# Nanobody edits against a Pseudomonas Arm DNA-binding domain-containing protein

A phenylalanine on one of the target's helices marks this site, with arginines nearby on the helix and hydrophobic strand residues alongside. The target was an Arm DNA-binding domain-containing protein from Pseudomonas, possibly a single domain of it, and the binder was a 117-residue nanobody. All structures and binding outcomes here came from prediction, and none was measured.

Target sequence: MGTRMPLTALQVKNAAPRERDYGLADGGGLFLWIRAAGGKSWRFRFRLDAKQSHISLGTVDKVTLAQARGGCARFRRRLLRSYYQ

Starting nanobody: QVQLQESGGGLVQPGGSLRLSCAASGSISSILAMGWYRQAPGKQREPVAISFEGGSTHYAEPVKGRFTISRDNAQNKVYLQMNSLKPEDTAVYYCWLFTVSDFRFSWGQGTQVTVSS

Modelled complex:
């Protein structure tokens, strides 16, 4: 039921703050993070040795959806695969 | 462009210690991760340690408990403290970083670590 659908650029633009911080998933561990105070940033969540970690990829005004997707793909290919070969 | 300069390699006895340093310079945006890889003669490169932007770290199994990664965010440096060195640690050690601006890895030219048996 509609969960885990990839984001569109319009959805990223139109995501509005709520009472609490929240995230919208794009897939593959990429999230748009929306702060209650305003502001939107990209987070990449991943597992390393069975522990969940994350990194911030930057704000939406500096990093496009396409760039965030590419960054996640490169990070996963070059770092995470090396640890699980 | 980002330039990486490693230092601190050398020849050491088994059981000894070395501290590697890596200085990043150039047009540096926010660094998402910094770390070390190594390559021994005739083998593939393998990960050693990672320092993530949020302060968390990760170590490859062969070095856990013996190596410690740290970073100096003010100077854009990363360090690798290597204790209890073994002949199997002999390799060229490469510093790398991954940045926000281009989402690309930058690699140093490496520093040789030799642990005599």
């Amino acid at each position: 039921m509609g969960t885990r659908m990839p984001l569109t650029a319009l959805q990223v633009k139109n995501a509005a703050p709520r009472e609490r911080d929240y995230g919208l998933a794009d897939g593959g561990g990429l999230f748009l993070w929306i702060r209650a105070a305003g502001g939107k940033s990209w987070r990449f969540r991943f597992r390393l040795d069975a522990k969940q970690s994350h990194i911030s990829l930057g704000t939406v005004d500096k990093v496009t959806l396409a760039q965030a997707r590419g960054g996640c793909a490169r990070f996963r290919r070059r770092l995470l695969r090396s640890y699980y070969q | 462009q980002v330039q990486l300069q490693e230092s601190g390699g050398g020849l050491v006895q088994p059981g000894g210690s070395l501290r590697l340093s890596c200085a990043a310079s150039g047009s540096i945006s926010s660094i998402l991760a910094m770390g070390w890889y190594r390559q021994a003669p005739g083998k593939q490169r393998e990960p050693v340690a990672i320092s993530f932007e949020g302060g968390s770290t990760h170590y490859a199994e062969p070095v856990k408990g013996r190596f410690t990664i740290s970073r100096d965010n003010a100077q854009n440096k990363v360090y690798l403290q290597m204790n209890s060195l073994k002949p199997e640690d002999t390799a060229v050690y490469y510093c790398w970083l991954f940045t926000v601006s281009d989402f690309r890895f930058s690699w140093g030219q490496g520093t040789q670590v030799t642990v005599s048996s």

Numbering runs sequentially along each chain, without an antibody scheme. The phenylalanine is target F75, and the neighboring arginines are R74 and R78. At the start, the binder's CDR3 lay mostly against this helix, CDR1 touched the strand residue L57, and CDR2 reached both strands and helix. Every edit was in the binder, and each variant was built on the best design so far and compared with it.

Variant 1. I50M in CDR2 was combined with F98L in CDR3. I50 had rested against target L79 and Y83, and F98 against G71 and F75. The pair came out behind in the prediction. M50 kept both partners and added target L48, while L98 held only F75. Glycine leaves room for a flat ring to lie close to a helix, so losing that fit may have been the cost, though the two edits were not separated.

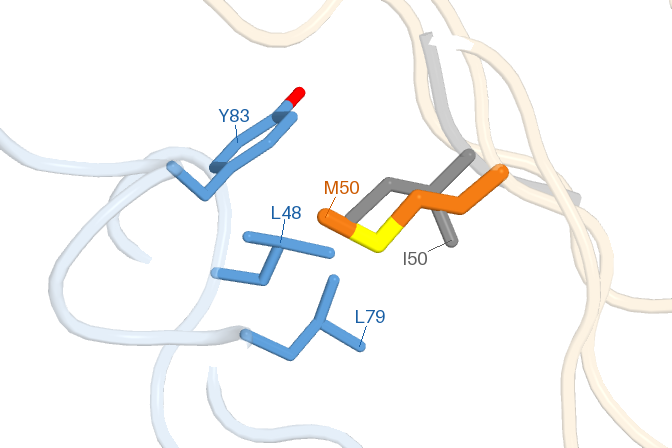
I50M near target L48, L79 and Y83, with the old side chain gray, the new one orange and target residues blue. These views use one predicted model apiece and draw its polar contacts as dashes; only those that persist from model to model count as bonds in the text.

Variant 2. E53A in CDR2 accompanied F98L. E53 had only grazed target S56, whereas F98 had covered G71 and F75. Computed binding went down. A53 made no lasting contact, L98 again missed G71, and binder F105 lost F75. Since E53 had touched so little, the leucine seemed the likelier cause.

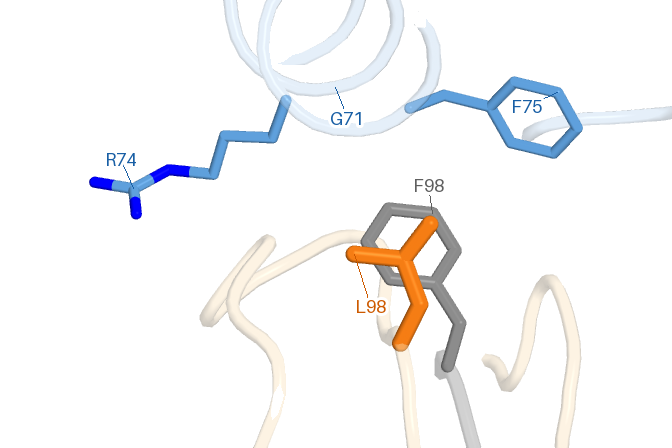
F98L beside target G71, R74 and F75.

Variant 3. L32F in CDR1 was paired with F103V in CDR3. L32 had touched target L57, and F103 had spanned L57, V63, Q67 and G71. The calculation disfavored this variant. F32 added target I55, but V103 merely brushed G71 and R74. Valine was probably too short to cover the surface left by the ring.

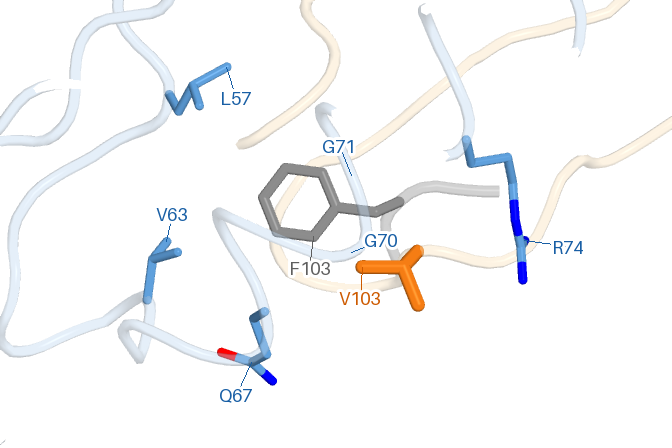
F103V among target L57, V63, Q67, G71 and R74.

Variant 4. L32H and F52V changed a CDR1 leucine that had met target L57 and a CDR2 ring that had met F46, L48, I55 and F75. Predicted binding was reduced. The binder could not be placed reliably, so its new contacts were unknown. A more polar side chain and a much smaller one may together have covered the hydrophobic strands poorly.

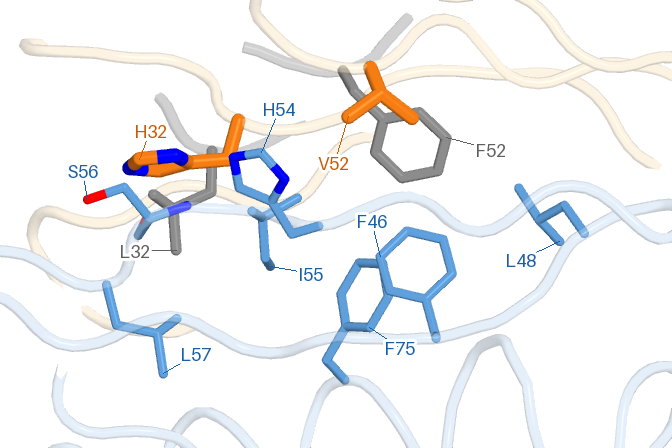
F52V and L32H with target F46, L48, I55, L57 and F75.

Variant 5. L32I and F103L replaced the residues lying against target L57 and, in the case of F103, also V63, Q67 and G71. This variant came out ahead in the prediction, and both edits were carried forward. I32 touched I55 as well as L57. L103 kept L57 and G71 and made a backbone hydrogen bond with target R74, while binder W107 met R78. Medium-sized aliphatic side chains apparently suited both places, but neither edit could be credited alone.

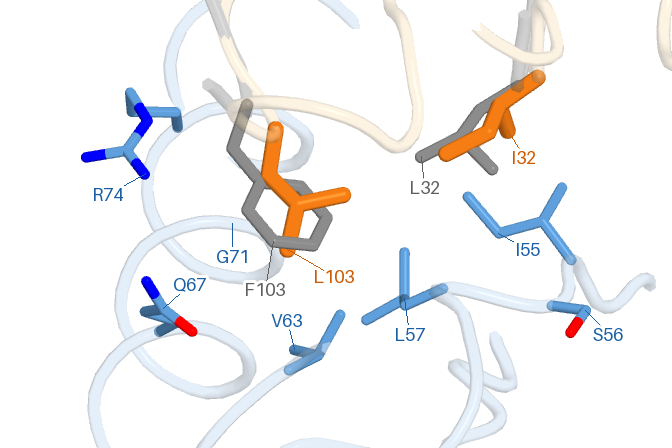
F103L and L32I near target I55, L57, G71 and R74.

Variant 6. F98L was made by itself, replacing the ring that lay over target G71 and F75. Computed binding fell sharply. L98 retained only F75, the binder shifted, and L103 lost target L57. This isolated edit suggested that the ring helped seat CDR3 on the helix in a way that a branched leucine could not.

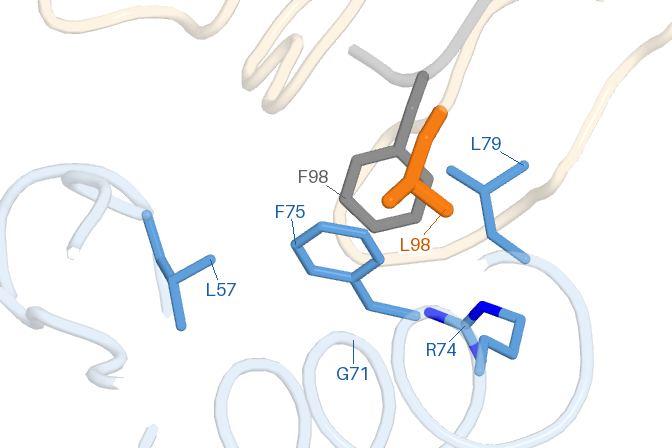
F98L with target L57, G71, R74, F75 and L79.

Variant 7. F98L was joined by F105L, also in CDR3. F98 had contacted target G71 and F75, and F105 had contacted F75 and R78. The calculation strongly disfavored the pair. No dependable binding arrangement emerged, plausibly because two rings around target F75 had gone at once. F98L alone had already been very costly, so the share due to F105L was unclear.

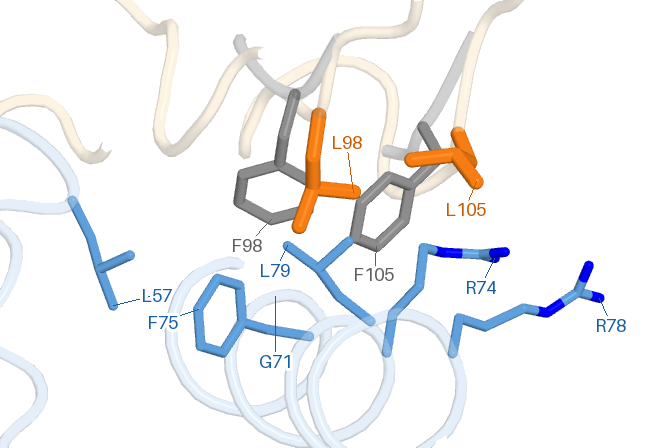
F98L and F105L around target G71, F75 and R78.

Variant 8. I50V shortened the side chain against target L79 and Y83, and F98K put a charge in place of the ring against G71 and F75. The variant finished far behind in the prediction, with the binder's position left uncertain. Lysine would have brought positive charge to a hydrophobic spot near target R74 and R78, a likely penalty, although the valine may have contributed.

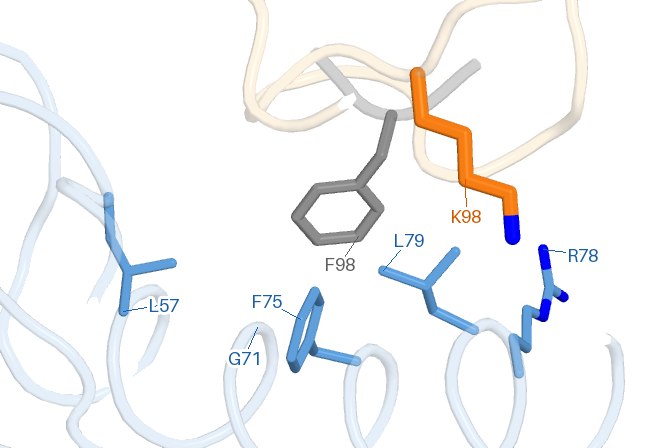
F98K near target L57, G71, F75 and R78.

Variant 9. F52L in CDR2 came with V100L in CDR3. F52 had lain against target F46, L48 and I55, while V100 had just skimmed L57 and G58. Predicted binding improved, and both edits were kept. L52 held F46 and I55, and L100 reached L57. Binder A33 now met target F75, and binder E53 formed a hydrogen bond to the backbone of target S56. The smaller residue at 52 may have let CDR2 settle closer to the strand, though the longer one at 100 could also have helped.

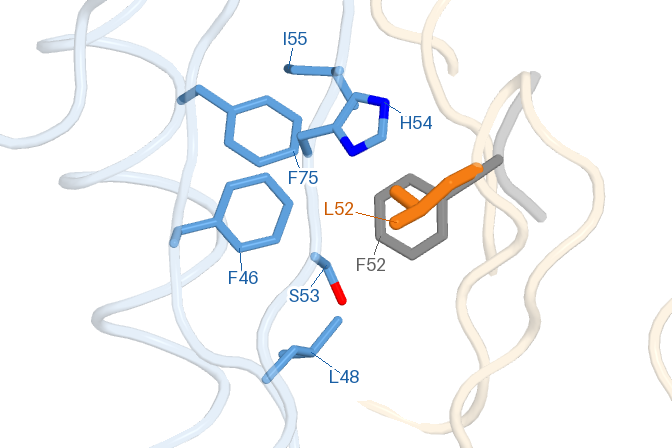
F52L among target F46, L48, I55 and F75.

Variant 10. F105I replaced a ring that had touched target F75, R78 and L79. Computed binding dropped. I105 reached only R78, and new contacts from binder W96 and F98 evidently did not compensate. The broad ring was probably better able to bridge neighboring turns of the helix.

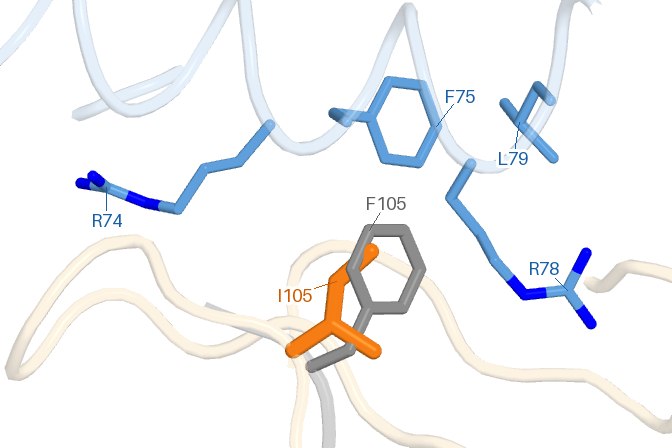
F105I beside target R74, F75, R78 and L79.

Variant 11. F98W enlarged the ring on target G71 and F75, and L100I changed the branching of the residue on L57. Predicted binding was greatly reduced. W98 kept its partners and added target I55 and L57, and I100 still met L57. However, binder A33, E53 and L103 each lost a contact. The tryptophan may have wedged its neighbors away from the target, although its effect was not isolated.

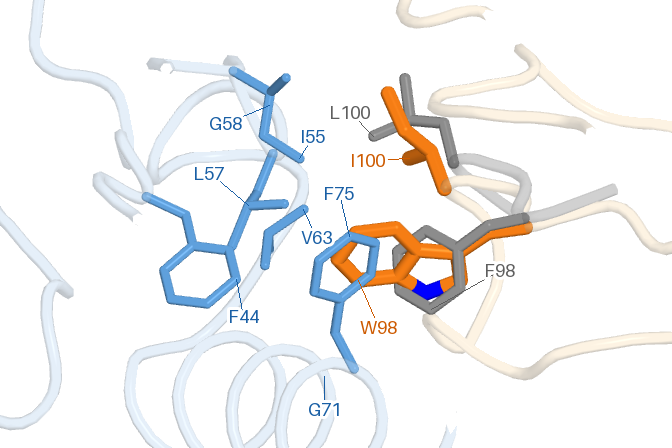
F98W and L100I with target I55, L57, G71 and F75.

Variant 12. I32Q and A33W altered adjacent CDR1 residues, the first resting on target I55 and L57 and the second on F75. The calculation put this variant far behind and gave no trustworthy placement. Tryptophan probably needed more room than the alanine had occupied, and glutamine would have been a poor match for two aliphatic partners.

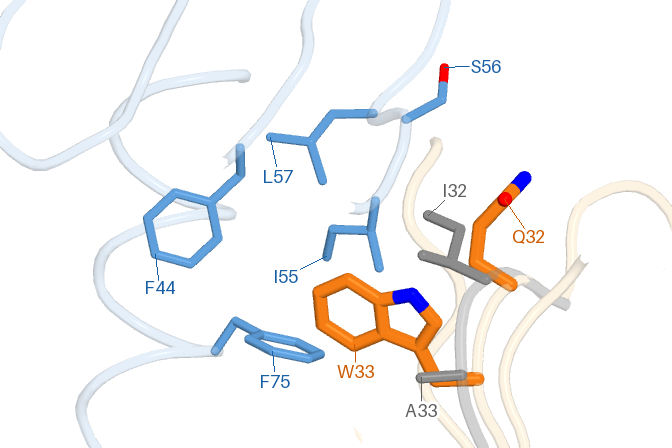
A33W and I32Q, laid onto the earlier design's pose, near target I55, L57 and F75.

Variant 13. E53N replaced a glutamate that had touched target I55 and S56 and hydrogen-bonded to the S56 backbone. The calculation favored the edit, and it was carried forward. N53 kept both the bond and the contact with S56, while binder L100 loosened from L57. No contact was gained to explain the result, but a shorter, neutral amide may have served the strand's backbone at less cost than a partly buried charge.

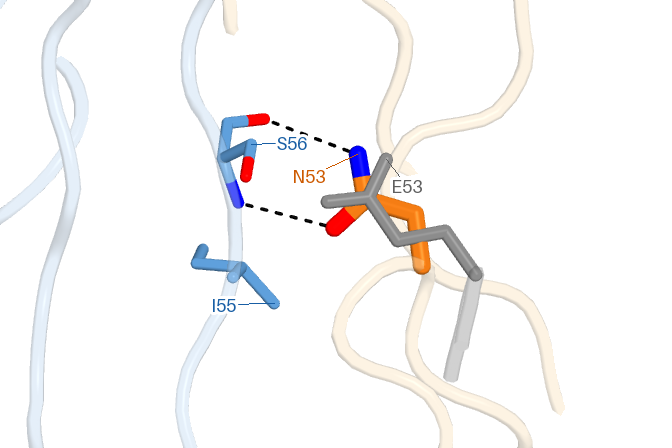
E53N beside target I55 and S56.

Variant 14. F98D put an acid where the ring had met target G71 and F75. Computed binding went down steeply. D98 formed salt bridges with target R74 and R78, but the binder moved and L103 lost G71. Pairing with the arginines apparently could not replace hydrophobic cover of the helix.

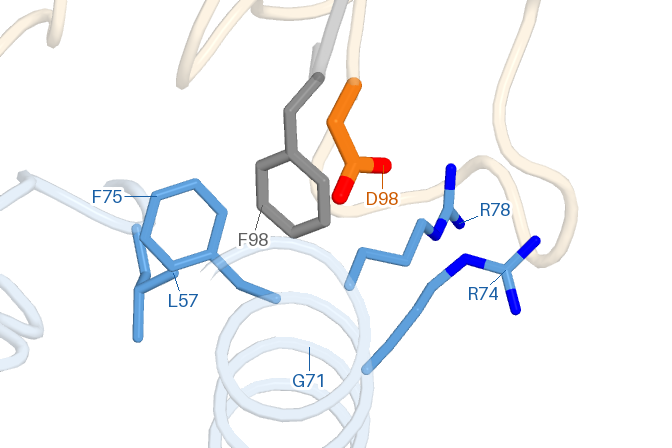
F98D with target G71, R74, F75 and R78.

Variant 15. L100K and R104H were both in CDR3. L100 had been in marginal contact with target L57, G58 and V63, and R104 had lain against target R74 despite their like charges. The variant came out behind in the prediction. K100 only grazed the strand, H104 still touched R74, and binder N53 lost its close fit against target S56. Easing the charge repulsion brought no net gain, and the contacts did not show which edit was responsible.

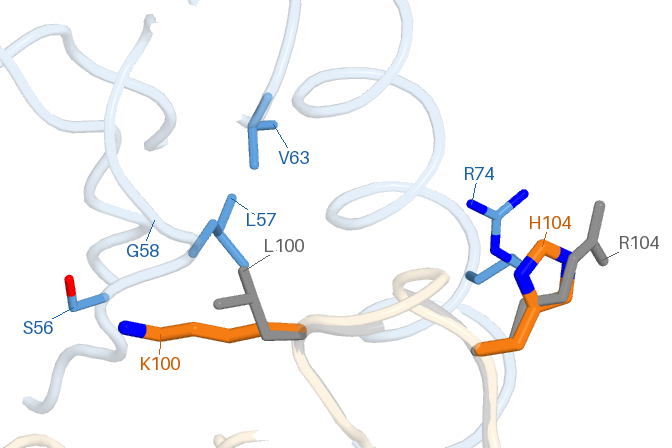
L100K and R104H near target S56, L57, G58, V63 and R74.

Variant 16. N53I swapped out the amide that had touched target S56 and bonded to its backbone. Predicted binding was much reduced. I53 found no stable partner, and binder L52 lost target I55. An isoleucine side chain cannot hydrogen-bond, which probably cost CDR2 an attachment to the strand.

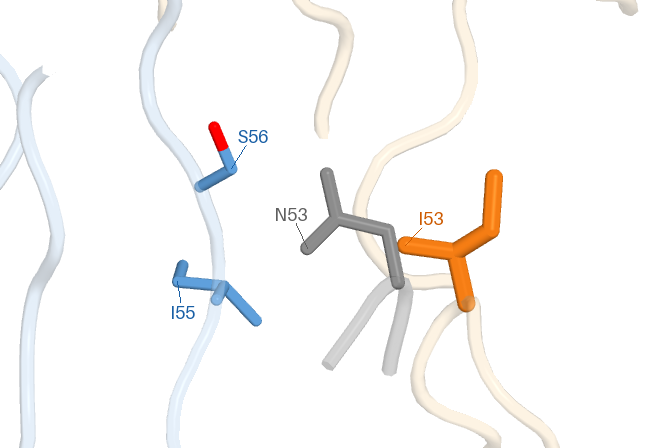
N53I next to target I55 and S56.

Variant 17. L52F was combined with S56V in CDR2. L52 had contacted target F46 and I55, and the binder's S56 had lightly touched target S53. The pair was heavily disfavored by the calculation. F52 added target L48 and F75, V56 made no lasting contact, and binder N53 lost its hydrogen bond and contact with target S56. That bond had appeared when the ring was removed in variant 9, so the ring may have held the loop off the strand, though the valine remained a possible cause.

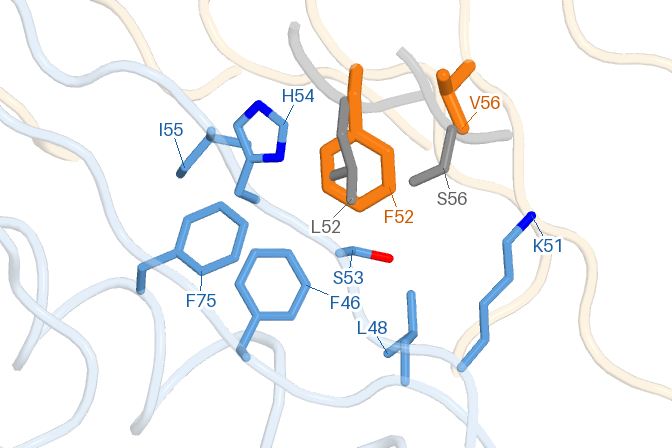
L52F among target F46, L48, I55 and F75.

Variant 18. F98N and L103E made two CDR3 positions polar. F98 had covered target G71 and F75, and L103 had touched Q67 and G71, with a backbone hydrogen bond to R74. Computed binding fell a long way. The binder shifted, N98 scarcely reached F75, and E103 had no steady partner. Binder I32 also left target I55 and L57. Losing two hydrophobic side chains probably unseated the loop.

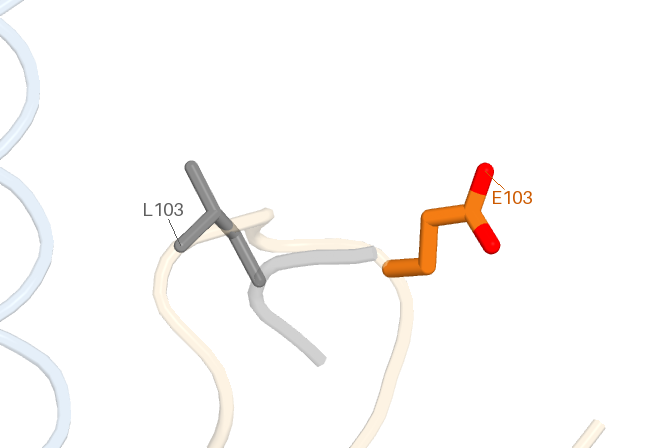
L103E, with the old binder laid onto the new pose and no target residue close enough to be drawn.

Variant 19. L52D and N53D placed two acids in CDR2, where L52 had met target F46 and I55 and N53 had bonded to the S56 backbone. This variant fell far behind in the prediction. The binder moved, D52 kept only I55, and D53 lost contact. Burying charge against hydrophobic strands was likely costly, and aspartate lacks the hydrogen-bond donor of asparagine.

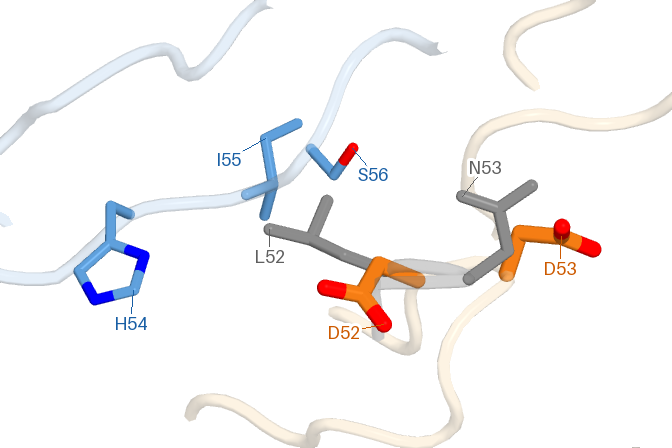
L52D and N53D near target H54, I55 and S56, with the old binder laid onto the new pose.

The best design overall was variant 13, carrying L32I, F52L, E53N, V100L and F103L. Its predicted binding was far better than that of the starting nanobody, and its interface was modelled with confidence.

Final nanobody: QVQLQESGGGLVQPGGSLRLSCAASGSISSIIAMGWYRQAPGKQREPVAISLNGGSTHYAEPVKGRFTISRDNAQNKVYLQMNSLKPEDTAVYYCWLFTLSDLRFSWGQGTQVTVSS

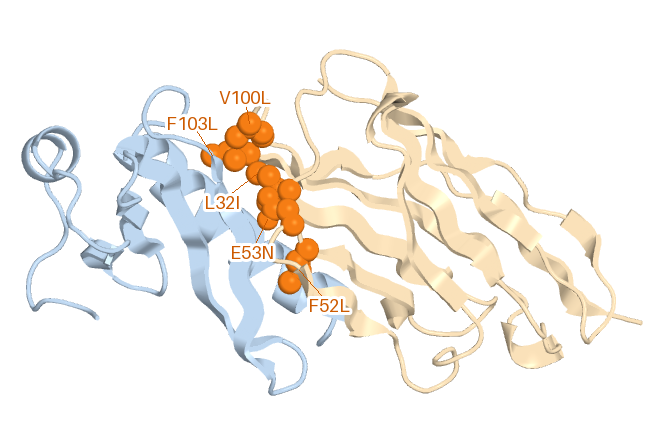
The whole final complex, with the target pale blue, the binder pale orange and side chains that differ from the start as orange spheres.

On the target's helix, the predictions favored phenylalanine at binder position 98, over G71 and F75, and at 105, against F75 and R78. Every variant that changed either ring came out behind. They also favored leucine at 103 beside G71 and a small alanine at 33 against F75. Along the strands, they favored medium-sized aliphatic residues: binder I32 against I55 and L57, L52 against F46 and I55, and I50 between L48 and the helical Y83. Support for these choices, other than the two rings, came from paired edits. At 53, single edits pointed to a short, neutral side chain able to hydrogen-bond with the backbone of target S56.

The predictions disfavored charged or polar residues in the hydrophobic core of the interface, even when they formed salt bridges with the target's arginines. They also went against variants with extra bulk at 33, 52 or 98, where any added contacts came with losses for neighboring residues.